User: The target is FliJ, a bacterial flagellar protein that belongs to the flagellum's export machinery. The binder is a 65-residue minibinder.
Target sequence: MAYQFRFQKLLELKENEKDQSLSEYQQSVSEFENVAEKLYENMSKKELLEQNKEKKLKSGMSVQEMRHYQQFVSNLDNTIYHYQKLVIMKRNQMNQKQEILTEKNIEVKKFEKMREKQFKMFALEDKAAEMKEMDDISIKQFMIQGH
Starting binder: MDLRARLKRLIKRLLRALEREPDEVLFAIIRAIARARRAADSGDEESIRRRIRELERLLEALEKR

Folding the sequences together gives this model.
């Protein structure tokens, strides 16, 4: 008689939930990577701007040039600050999705272990039933021959 | 082949390694990535190789923890 796991449909449901969690985690990784890229792009712009300012100060800088520089730096600092907050937020969201994925994987593993245990119990019970049937046959043969 | 492709893969691995790091470490690594990207934009192959080796050492340190 073929063995069928009693909770097979529930295991399949849990596998689907894990797959959904994995997809959500992977999307959160992509989102984190995107905001990190924006942050390092703007940090690079600021470093280059500051190098150019140092060169211009040595050769002389007008009041109007100084004003434009200050405005440009202020806008970059605001943008950098914005992306720093977003990077932290997306990293935290990624960690949350990873925790959910871990929980879903543990649930799948629990059902897989349950399936393995029930199969082992079924195999032992099948062997025991076979041995009892053989013993019953031998007793019947003895009774037929001896009576 | 291709230093730029190697740098892109390395950056991706570094960002994934930052999932549970303190904010200070996170921003320091992102700043190091920015410097490597600038080196790649300059086209100076020696500078790019130097920055890649720095990032590889950082990744090794993060993955050992």
């Amino acid at each position: 008689m073929a063995y069928q796991f009693r909770f097979q449909k529930l295991l399949e449901l849990k596998e689907n939930e894990k797959d959904q969690s994995l997809s959500e985690y992977q999307q959160s990784v992509s989102e984190f990577e995107n905001v990190a890229e924006k942050l390092y792009e703007n940090m690079s712009k600021k470093e280059l701007l500051e190098q150019n300012k140092e060169k211009k100060l040595k050769s002389g800088m007008s009041v109007q040039e100084m004003r434009h520089y200050q405005q440009f730096v202020s806008n970059l600092d605001n943008t950098i600050y914005h992306y720093q907050k977003l990077v932290i937020m997306k990293r935290n969201q990624m960690n949350q999705k990873q925790e959910i994925l871990t929980e879903k994987n543990i649930e799948v593993k629990k059902f897989e272990k349950m399936r393995e245990k029930q199969f082992k119990m079924f195999a032992l019970e099948d062997k025991a039933a076979e041995m009892k049937e053989m013993d019953d046959i031998s007793i019947k043969q003895f009774m037929i021959q001896g009576h | 082949m291709d230093l730029r492709a190697r740098l892109k893969r390395l950056i991706k691995r570094l960002l994934r390694a930052l999932e549970r790091e303190p904010d200070e470490v996170l921003f320091a690594i992102i700043r190091a990535i920015a410097r490597a990207r600038r080196a790649a934009d300059s086209g100076d192959e020696e500078s790019i190789r130097r920055r890649i080796r720095e990032l590889e050492r950082l990744l090794e340190a993060l993955e050992k923890r």
What does the site look like?

Advisor: It is a helical surface. The target offers greasy and aromatic side chains (Phe32, Tyr40, Val87, Ile88, Met94), with charged ones among them: Glu33, Glu37, Glu47 and Arg91. The binder lays two helices, joined by a short loop, against it. Nothing here comes from a laboratory: the structures are computed, and every effect on binding is a model's prediction.

User: Take a mutant with two replacements, E21W in the loop and R35N in helix 2. How does it do?

Advisor: It ranks far worse than the starting binder, which stays the working design. Before the change, Glu21 makes a backbone hydrogen bond to the target's Arg91, and Arg35 forms a salt bridge with the target's Glu47. The mutant has no reliable predicted pose, so its contacts can't be compared. Asn35 has no charge to offer Glu47, which may matter, but the pair doesn't separate the two effects.

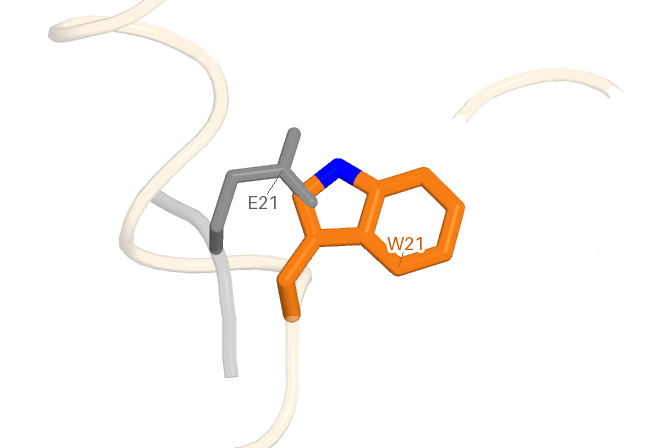
E21W, with the old side chain in gray and the new one in orange; target residues are blue in these close-ups, but none is near enough to be drawn here. The close-ups each come from a single predicted structure, whose polar contacts are dashed; the text goes by what most predictions agree on, which may be fewer bonds.

User: And L18M, in helix 1?

Advisor: The predicted effect is negative, so Leu18 stays. Leu18 only grazes the target's Arg91, whereas Met18 packs against Phe32 and makes a backbone hydrogen bond to Arg91. Elsewhere, the binder's Leu15 loses Glu33, Ala34 its backbone bond to Ser44, and Arg38 its hydrogen bond to Gln51. Those losses may outweigh the local gain.

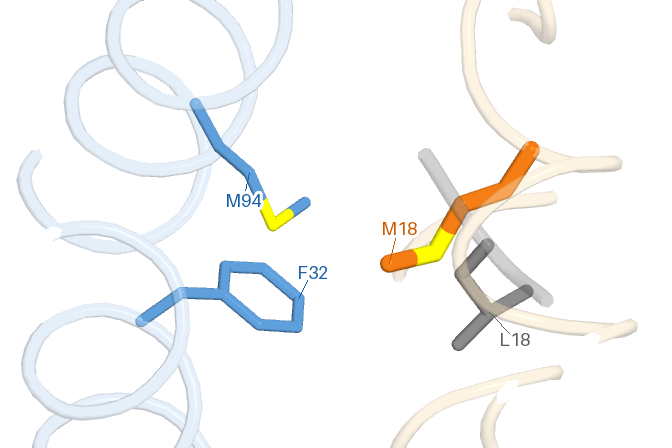
L18M, with the target's Phe32 and Met94.

User: Next, E19M, one position along in the same helix.

Advisor: This mutant is superior by the score and becomes the working design. Glu19 hydrogen-bonds to the target's Tyr25 and Gln98 and packs on Met94. Met19 gives up those hydrogen bonds but packs on Met94, Asn95 and Gln98, and the backbone bond to Asn95 survives. A likely reason is that an uncharged, greasy side chain suits Met94 better than a charged one.

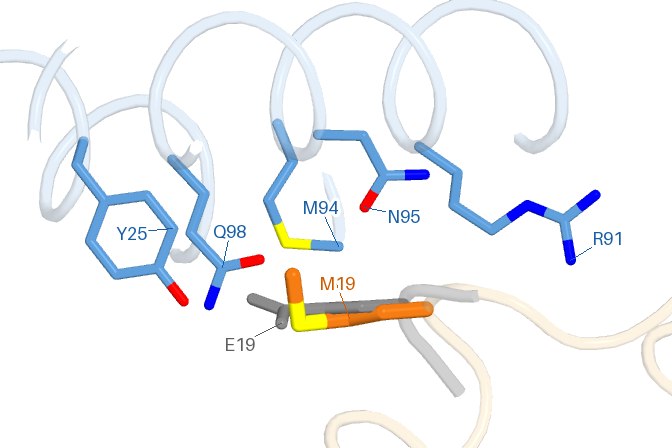
E19M, with the target's Tyr25, Arg91, Met94, Asn95 and Gln98.

User: What if helix 1 takes L15Y and M19Q together?

Advisor: That is predicted to weaken binding, and neither replacement is kept. Tyr15 still packs on the target's Phe32 and Glu33 and adds Val29, but loses Ala36. Gln19 keeps Asn95, including the backbone bond, but loses Met94 and Gln98. The polar Gln may suit Met94 poorly, though the pair can't show which change does the harm.

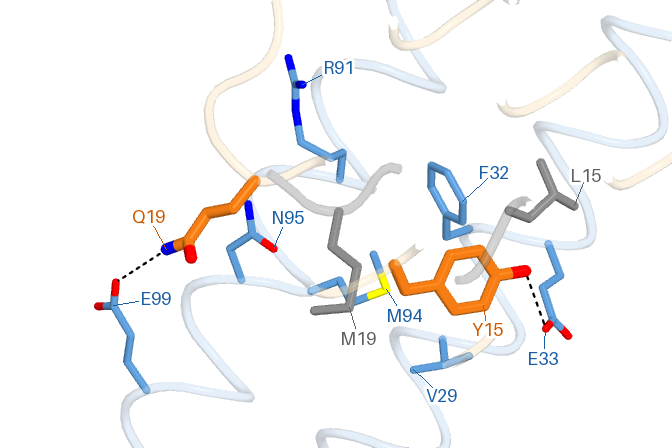
L15Y and M19Q, with target residues including Val29, Phe32, Glu33, Met94 and Asn95.

User: Now R20A in helix 1 with R31K in helix 2.

Advisor: Inferior by the score, so both arginines remain. Arg20's hydrogen bond to the target's Gln98 disappears, and Ala20 touches nothing steadily. Arg31 packs on Met43, while Lys31 packs on Tyr40 and gains a salt bridge with Glu47. The whole pose shifts, and the binder's Met19 loses Met94. Ala is too short to replace Arg20's contact, but the loss can't be pinned on either change.

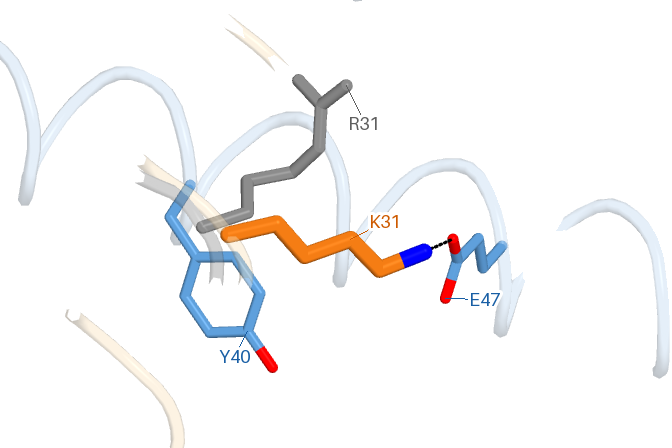
R31K, with the old binder laid onto the new pose, beside the target's Tyr40 and Glu47.

User: Back to position 18: how about L18E?

Advisor: It ranks worse, and Leu18 stays again. In the working design, residue 18 makes a backbone hydrogen bond to the target's Arg91. Glu18 keeps it and adds a salt bridge to the same arginine, as opposite charges allow. Nearby, the binder's Lys12 gains Glu33 and Leu15 loses it. These contacts don't explain the drop; they show only that an extra salt bridge needn't help.

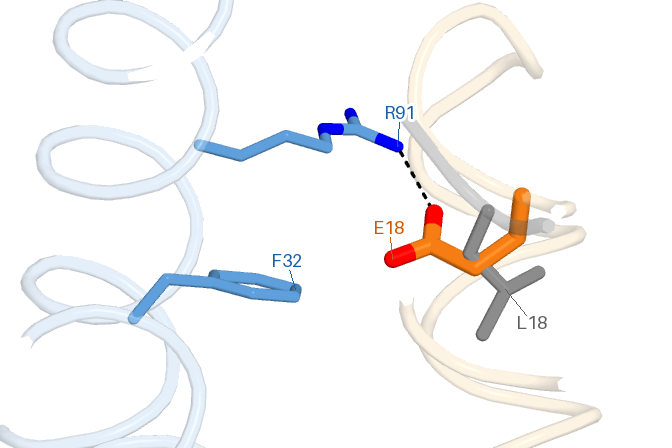
L18E, with the target's Phe32 and Arg91.

User: Helix 2 again, with A34F and R38D in one mutant?

Advisor: The pair is predicted to strengthen binding, and both replacements enter the working design. Ala34 packs on the target's Tyr40, Met43 and Ser44; Phe34 packs on Ala36, Glu37 and Tyr40. Arg38 gives up a salt bridge with Glu47 and a hydrogen bond to Gln51, and Asp38 hydrogen-bonds to Tyr40 instead. The pose shifts too, bringing the binder's Leu18 and Ile30 onto Phe32. Phe34's larger side chain may help it reach more of the surface, but neither change is isolated.

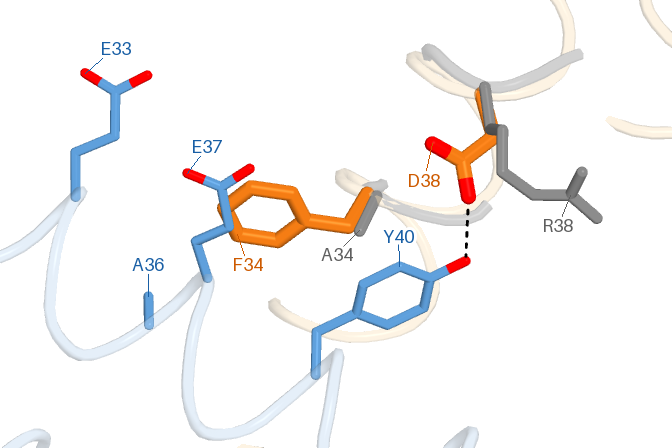
A34F and R38D, with the old binder laid onto the new pose, beside the target's Glu33, Ala36, Glu37 and Tyr40.

User: Then L15F in helix 1 plus R31M in helix 2.

Advisor: This mutant ranks better, and both changes are carried forward. After the shift in pose, Leu15 has no steady contact, while Phe15 packs on the target's Val29, Phe32 and Met94. Met31 keeps Arg31's packing on Tyr40 and Met43 but not its salt bridge with Glu47, which the binder's Arg35 now makes. The added greasy contact may contribute, though the two effects remain tangled.

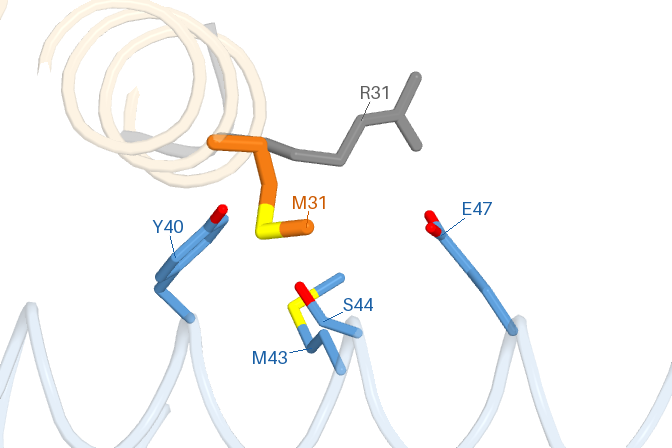
R31M, with the target's Tyr40, Met43, Ser44 and Glu47.

User: F27I, in the middle of helix 2?

Advisor: The score hardly moves, and Phe27 stays. Phe27 packs on the target's Leu39, Gln84, Val87 and Ile88. Ile27 keeps the first two, loses the valine and isoleucine, and picks up Met43. Both side chains are greasy, which may be why the swap is tolerated.

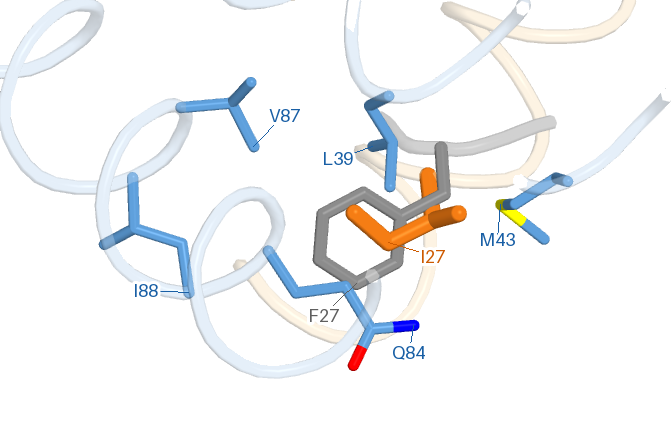
F27I, with the target's Leu39, Met43, Gln84, Val87 and Ile88.

User: How about E21Q in the loop with F34Y in helix 2?

Advisor: Predicted binding is about level, so the working design is unchanged. Gln21 keeps the backbone hydrogen bond to the target's Arg91, which doesn't depend on the side chain. Tyr34 keeps Phe34's packing on Ala36, Glu37 and Tyr40, and its side chain adds a hydrogen bond to the backbone of Glu33. That extra bond brings no visible gain.

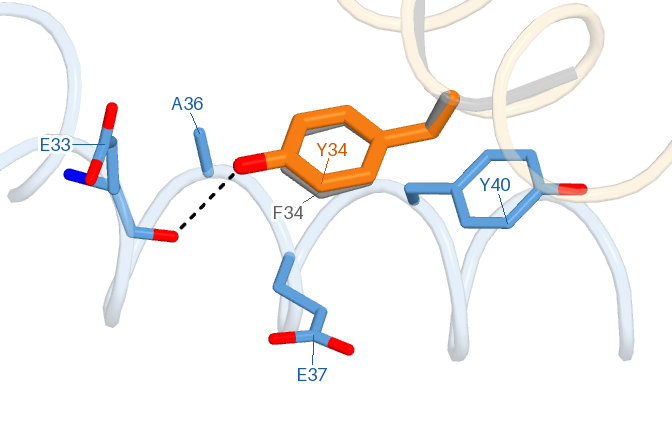
F34Y, with the target's Glu33, Ala36, Glu37 and Tyr40.

User: And F27Y with F34V, both in helix 2?

Advisor: The predicted effect is negative, and both phenylalanines stay. Tyr27 loses the target's Ile88 but keeps Leu39, Gln84 and Val87. Val34, a smaller side chain, holds only Tyr40. The binder's Arg35 also loses its salt bridge with Glu47, and Asp38 its hydrogen bond to Tyr40. The thinner contact fits the drop, without saying which replacement causes it.

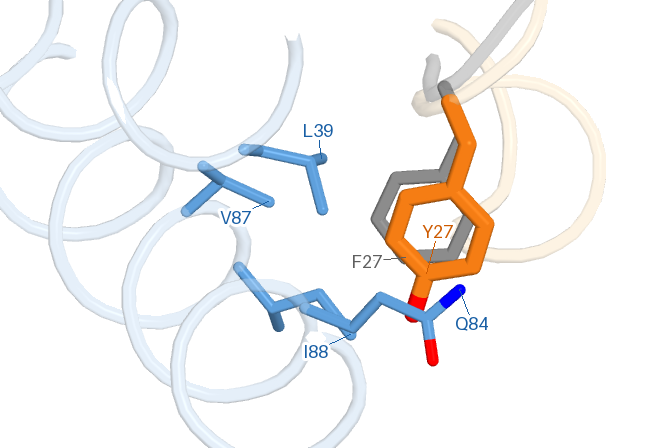
F27Y, with the target's Leu39, Gln84, Val87 and Ile88.

User: What about two tryptophans in helix 2, L26W and F34W?

Advisor: Far inferior by the score; neither is kept. Leu26 packs on the target's Phe32, Val87, Ile88 and Arg91, and Trp26 loses the phenylalanine. Trp34 keeps all of Phe34's contacts and adds Glu33. Around them, the binder's Met19 loses its backbone bond to Asn95 and Ile30 loses Phe32. Trp's bulk may disturb the fit, but the pair doesn't show at which position.

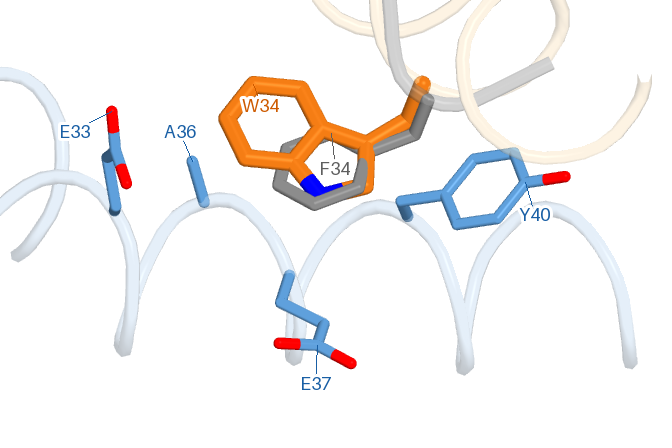
F34W, with the target's Glu33, Ala36, Glu37 and Tyr40.

User: F15Y alone, in helix 1?

Advisor: It ranks about equal, so Phe15 remains. Tyr15 still packs on the target's Phe32. It trades Val29 and Met94 for packing on Glu33 and a hydrogen bond to it. Tyr is aromatic like Phe but can also hydrogen-bond, so the gain and loss may roughly cancel.

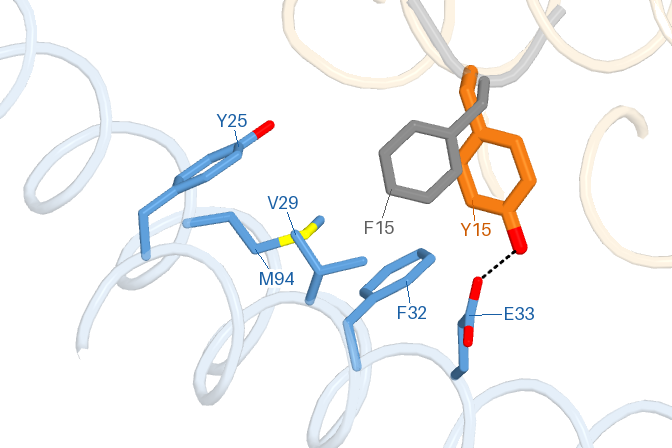
F15Y, with the target's Tyr25, Val29, Phe32, Glu33 and Met94.

User: The same F15Y, now with L26V in helix 2?

Advisor: Again there is little to choose between mutant and working design, and the latter stands. Tyr15 makes the same contacts as before. The shorter Val26 keeps only the target's Ile88, losing Phe32, Val87 and Arg91, and the binder's Arg37 loses its salt bridge with Glu37. The contacts don't explain why so much loss costs so little.

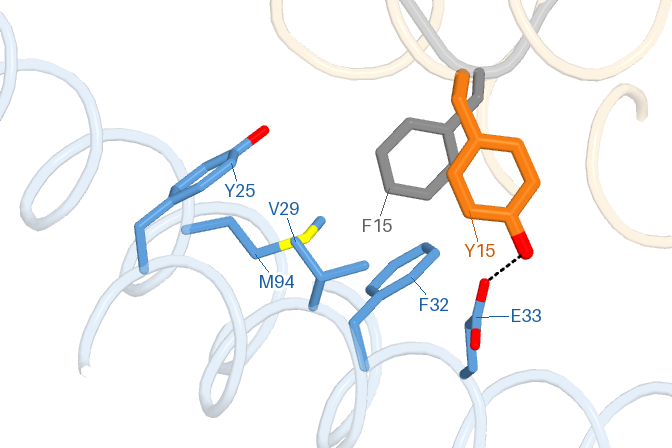
F15Y from the mutant that also carries L26V, with the target's Tyr25, Val29, Phe32, Glu33 and Met94.

User: F34N on its own?

Advisor: No clear change in rank, and Phe34 is retained. Asn34 keeps the target's Tyr40 but loses Ala36 and Glu37. The binder's Arg35 loses its salt bridge with Glu47, while Arg37 switches from Glu37 to Glu33. Why a small polar residue does as well here isn't evident from the contacts.

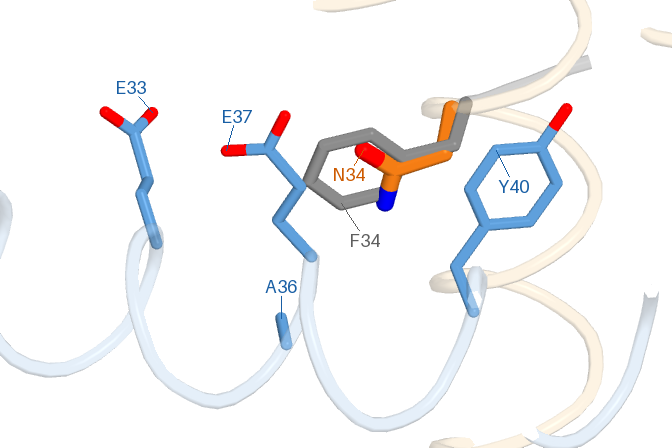
F34N, with the target's Glu33, Ala36, Glu37 and Tyr40.

User: L26I, a change of shape only?

Advisor: It is predicted to bind about as well, and Leu26 stays. Ile26 keeps the target's Val87, Ile88 and Arg91 and loses only Phe32. The two side chains are equally greasy and similar in size, which fits the small effect.

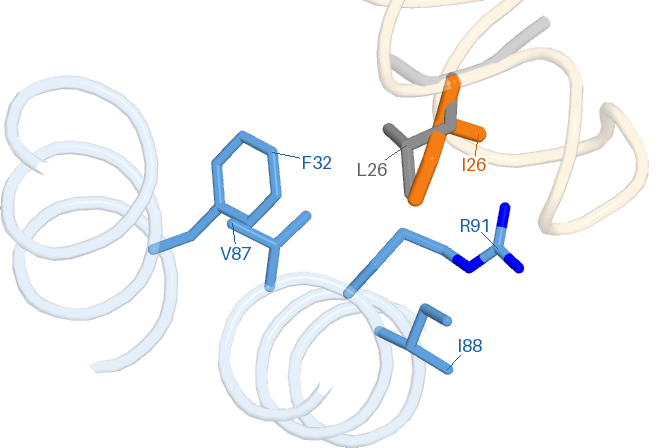
L26I, with the target's Phe32, Val87, Ile88 and Arg91.

User: And F15Q in helix 1?

Advisor: The score is nearly the same, so the working design keeps Phe15. Gln15 drops Val29, Phe32 and Met94 on the target and only brushes Glu33. The binder's Leu26 also loses Phe32, and Arg37 swaps Glu37 for Glu33. Phe15's packing therefore seems less decisive than its contacts suggest.

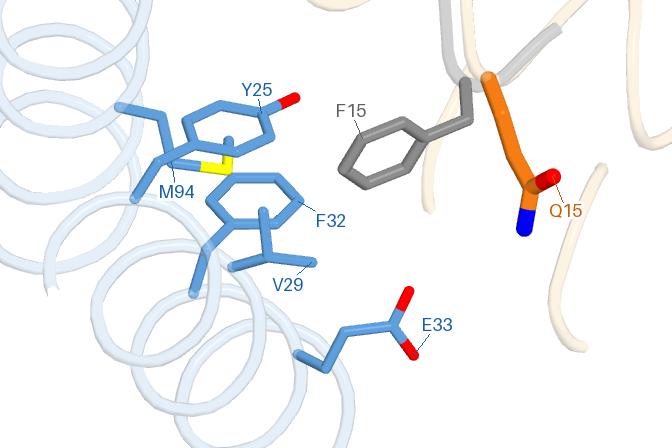
F15Q, with the target's Tyr25, Val29, Phe32, Glu33 and Met94.

User: E21W in the loop with D23M at the start of helix 2?

Advisor: This one ranks worse, and both original residues stay. Trp21 keeps the backbone hydrogen bond to the target's Arg91. Met23 still packs on Ile88 but, having no charge, loses Asp23's salt bridge with Arg91. The binder's Met19 also loses its backbone bond to Asn95. The missing salt bridge is a plausible cause, though Trp21 can't be excluded.

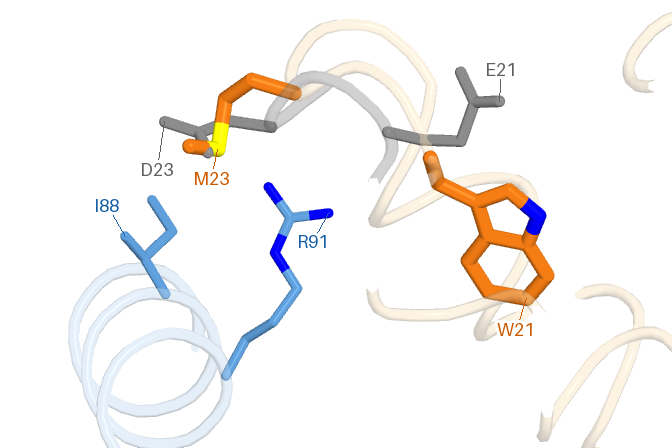
E21W and D23M, with the target's Ile88 and Arg91.

User: P22D in the loop with L26Q in helix 2?

Advisor: Predicted binding barely differs, and neither replacement is adopted. Asp22, like Pro22, only skims the target's Arg91. Gln26 keeps Val87 and Arg91 but loses Phe32 and Ile88, while the binder's Leu18 gains packing on Arg91. That gain may offset part of the loss.

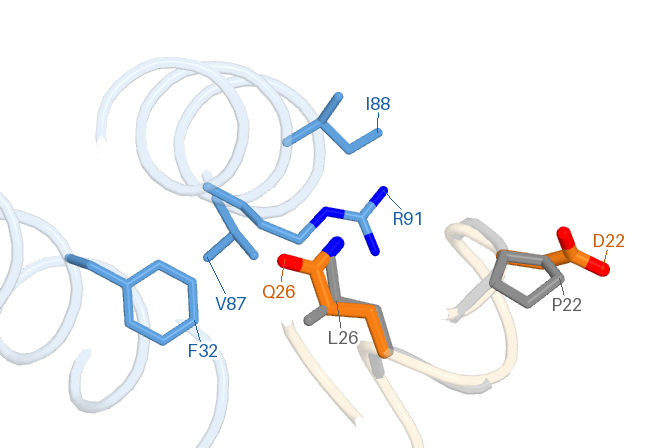
P22D and L26Q, with the target's Phe32, Val87, Ile88 and Arg91.

User: Which design does that leave as the best?

Advisor: The one carrying L15F, E19M, R31M, A34F and R38D, which is predicted to bind far better than the starting binder.
Final binder: MDLRARLKRLIKRLFRALMREPDEVLFAIIMAIFRARDAADSGDEESIRRRIRELERLLEALEKR

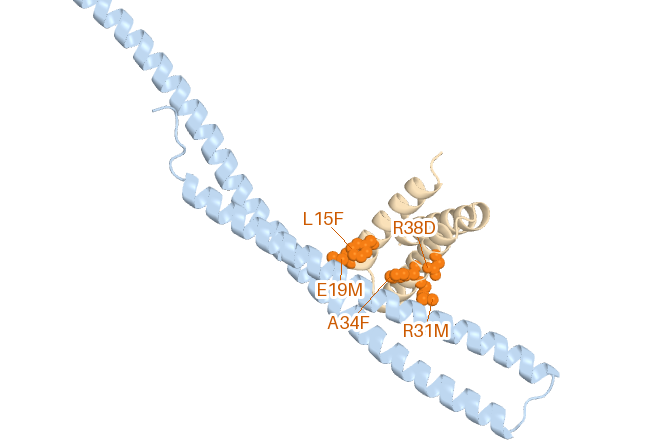
The whole complex, target in pale blue and binder in pale orange, with the side chains that differ from the start shown as orange spheres.

User: So what does this target want from a binder?

Advisor: The predictions favor a greasy helix 1 edge and a mostly greasy helix 2 face, pinned by a few charges. The clearest single lesson is position 19: Met beats Glu beside the target's Met94 and Asn95. Position 18 favors Leu, since Met and Glu each rank worse alone.

In helix 2, residues 26, 27 and 30 carry the packing on Phe32, Leu39, Val87 and Ile88. Position 26 tolerates Ile alone, and Val or Gln in pairs; position 27 accepts Ile. Position 30 is never varied. Met31 and Asp38 belong to improved pairs, so their own worth is unproven.

Positions 15 and 34 are more forgiving than their contacts imply: Tyr or Gln does about as well as Phe at 15, and Asn about as well as Phe at 34. For charge, it looks prudent to keep Asp23 facing Arg91 and Arg35 facing Glu47, although each was replaced only alongside E21W.

What to avoid is less certain, because the evidence comes from pairs: Trp at 21, Trp at 26 and 34 together, and Gln at 19. New contacts alone are no guarantee either, as L18E shows with its added salt bridge.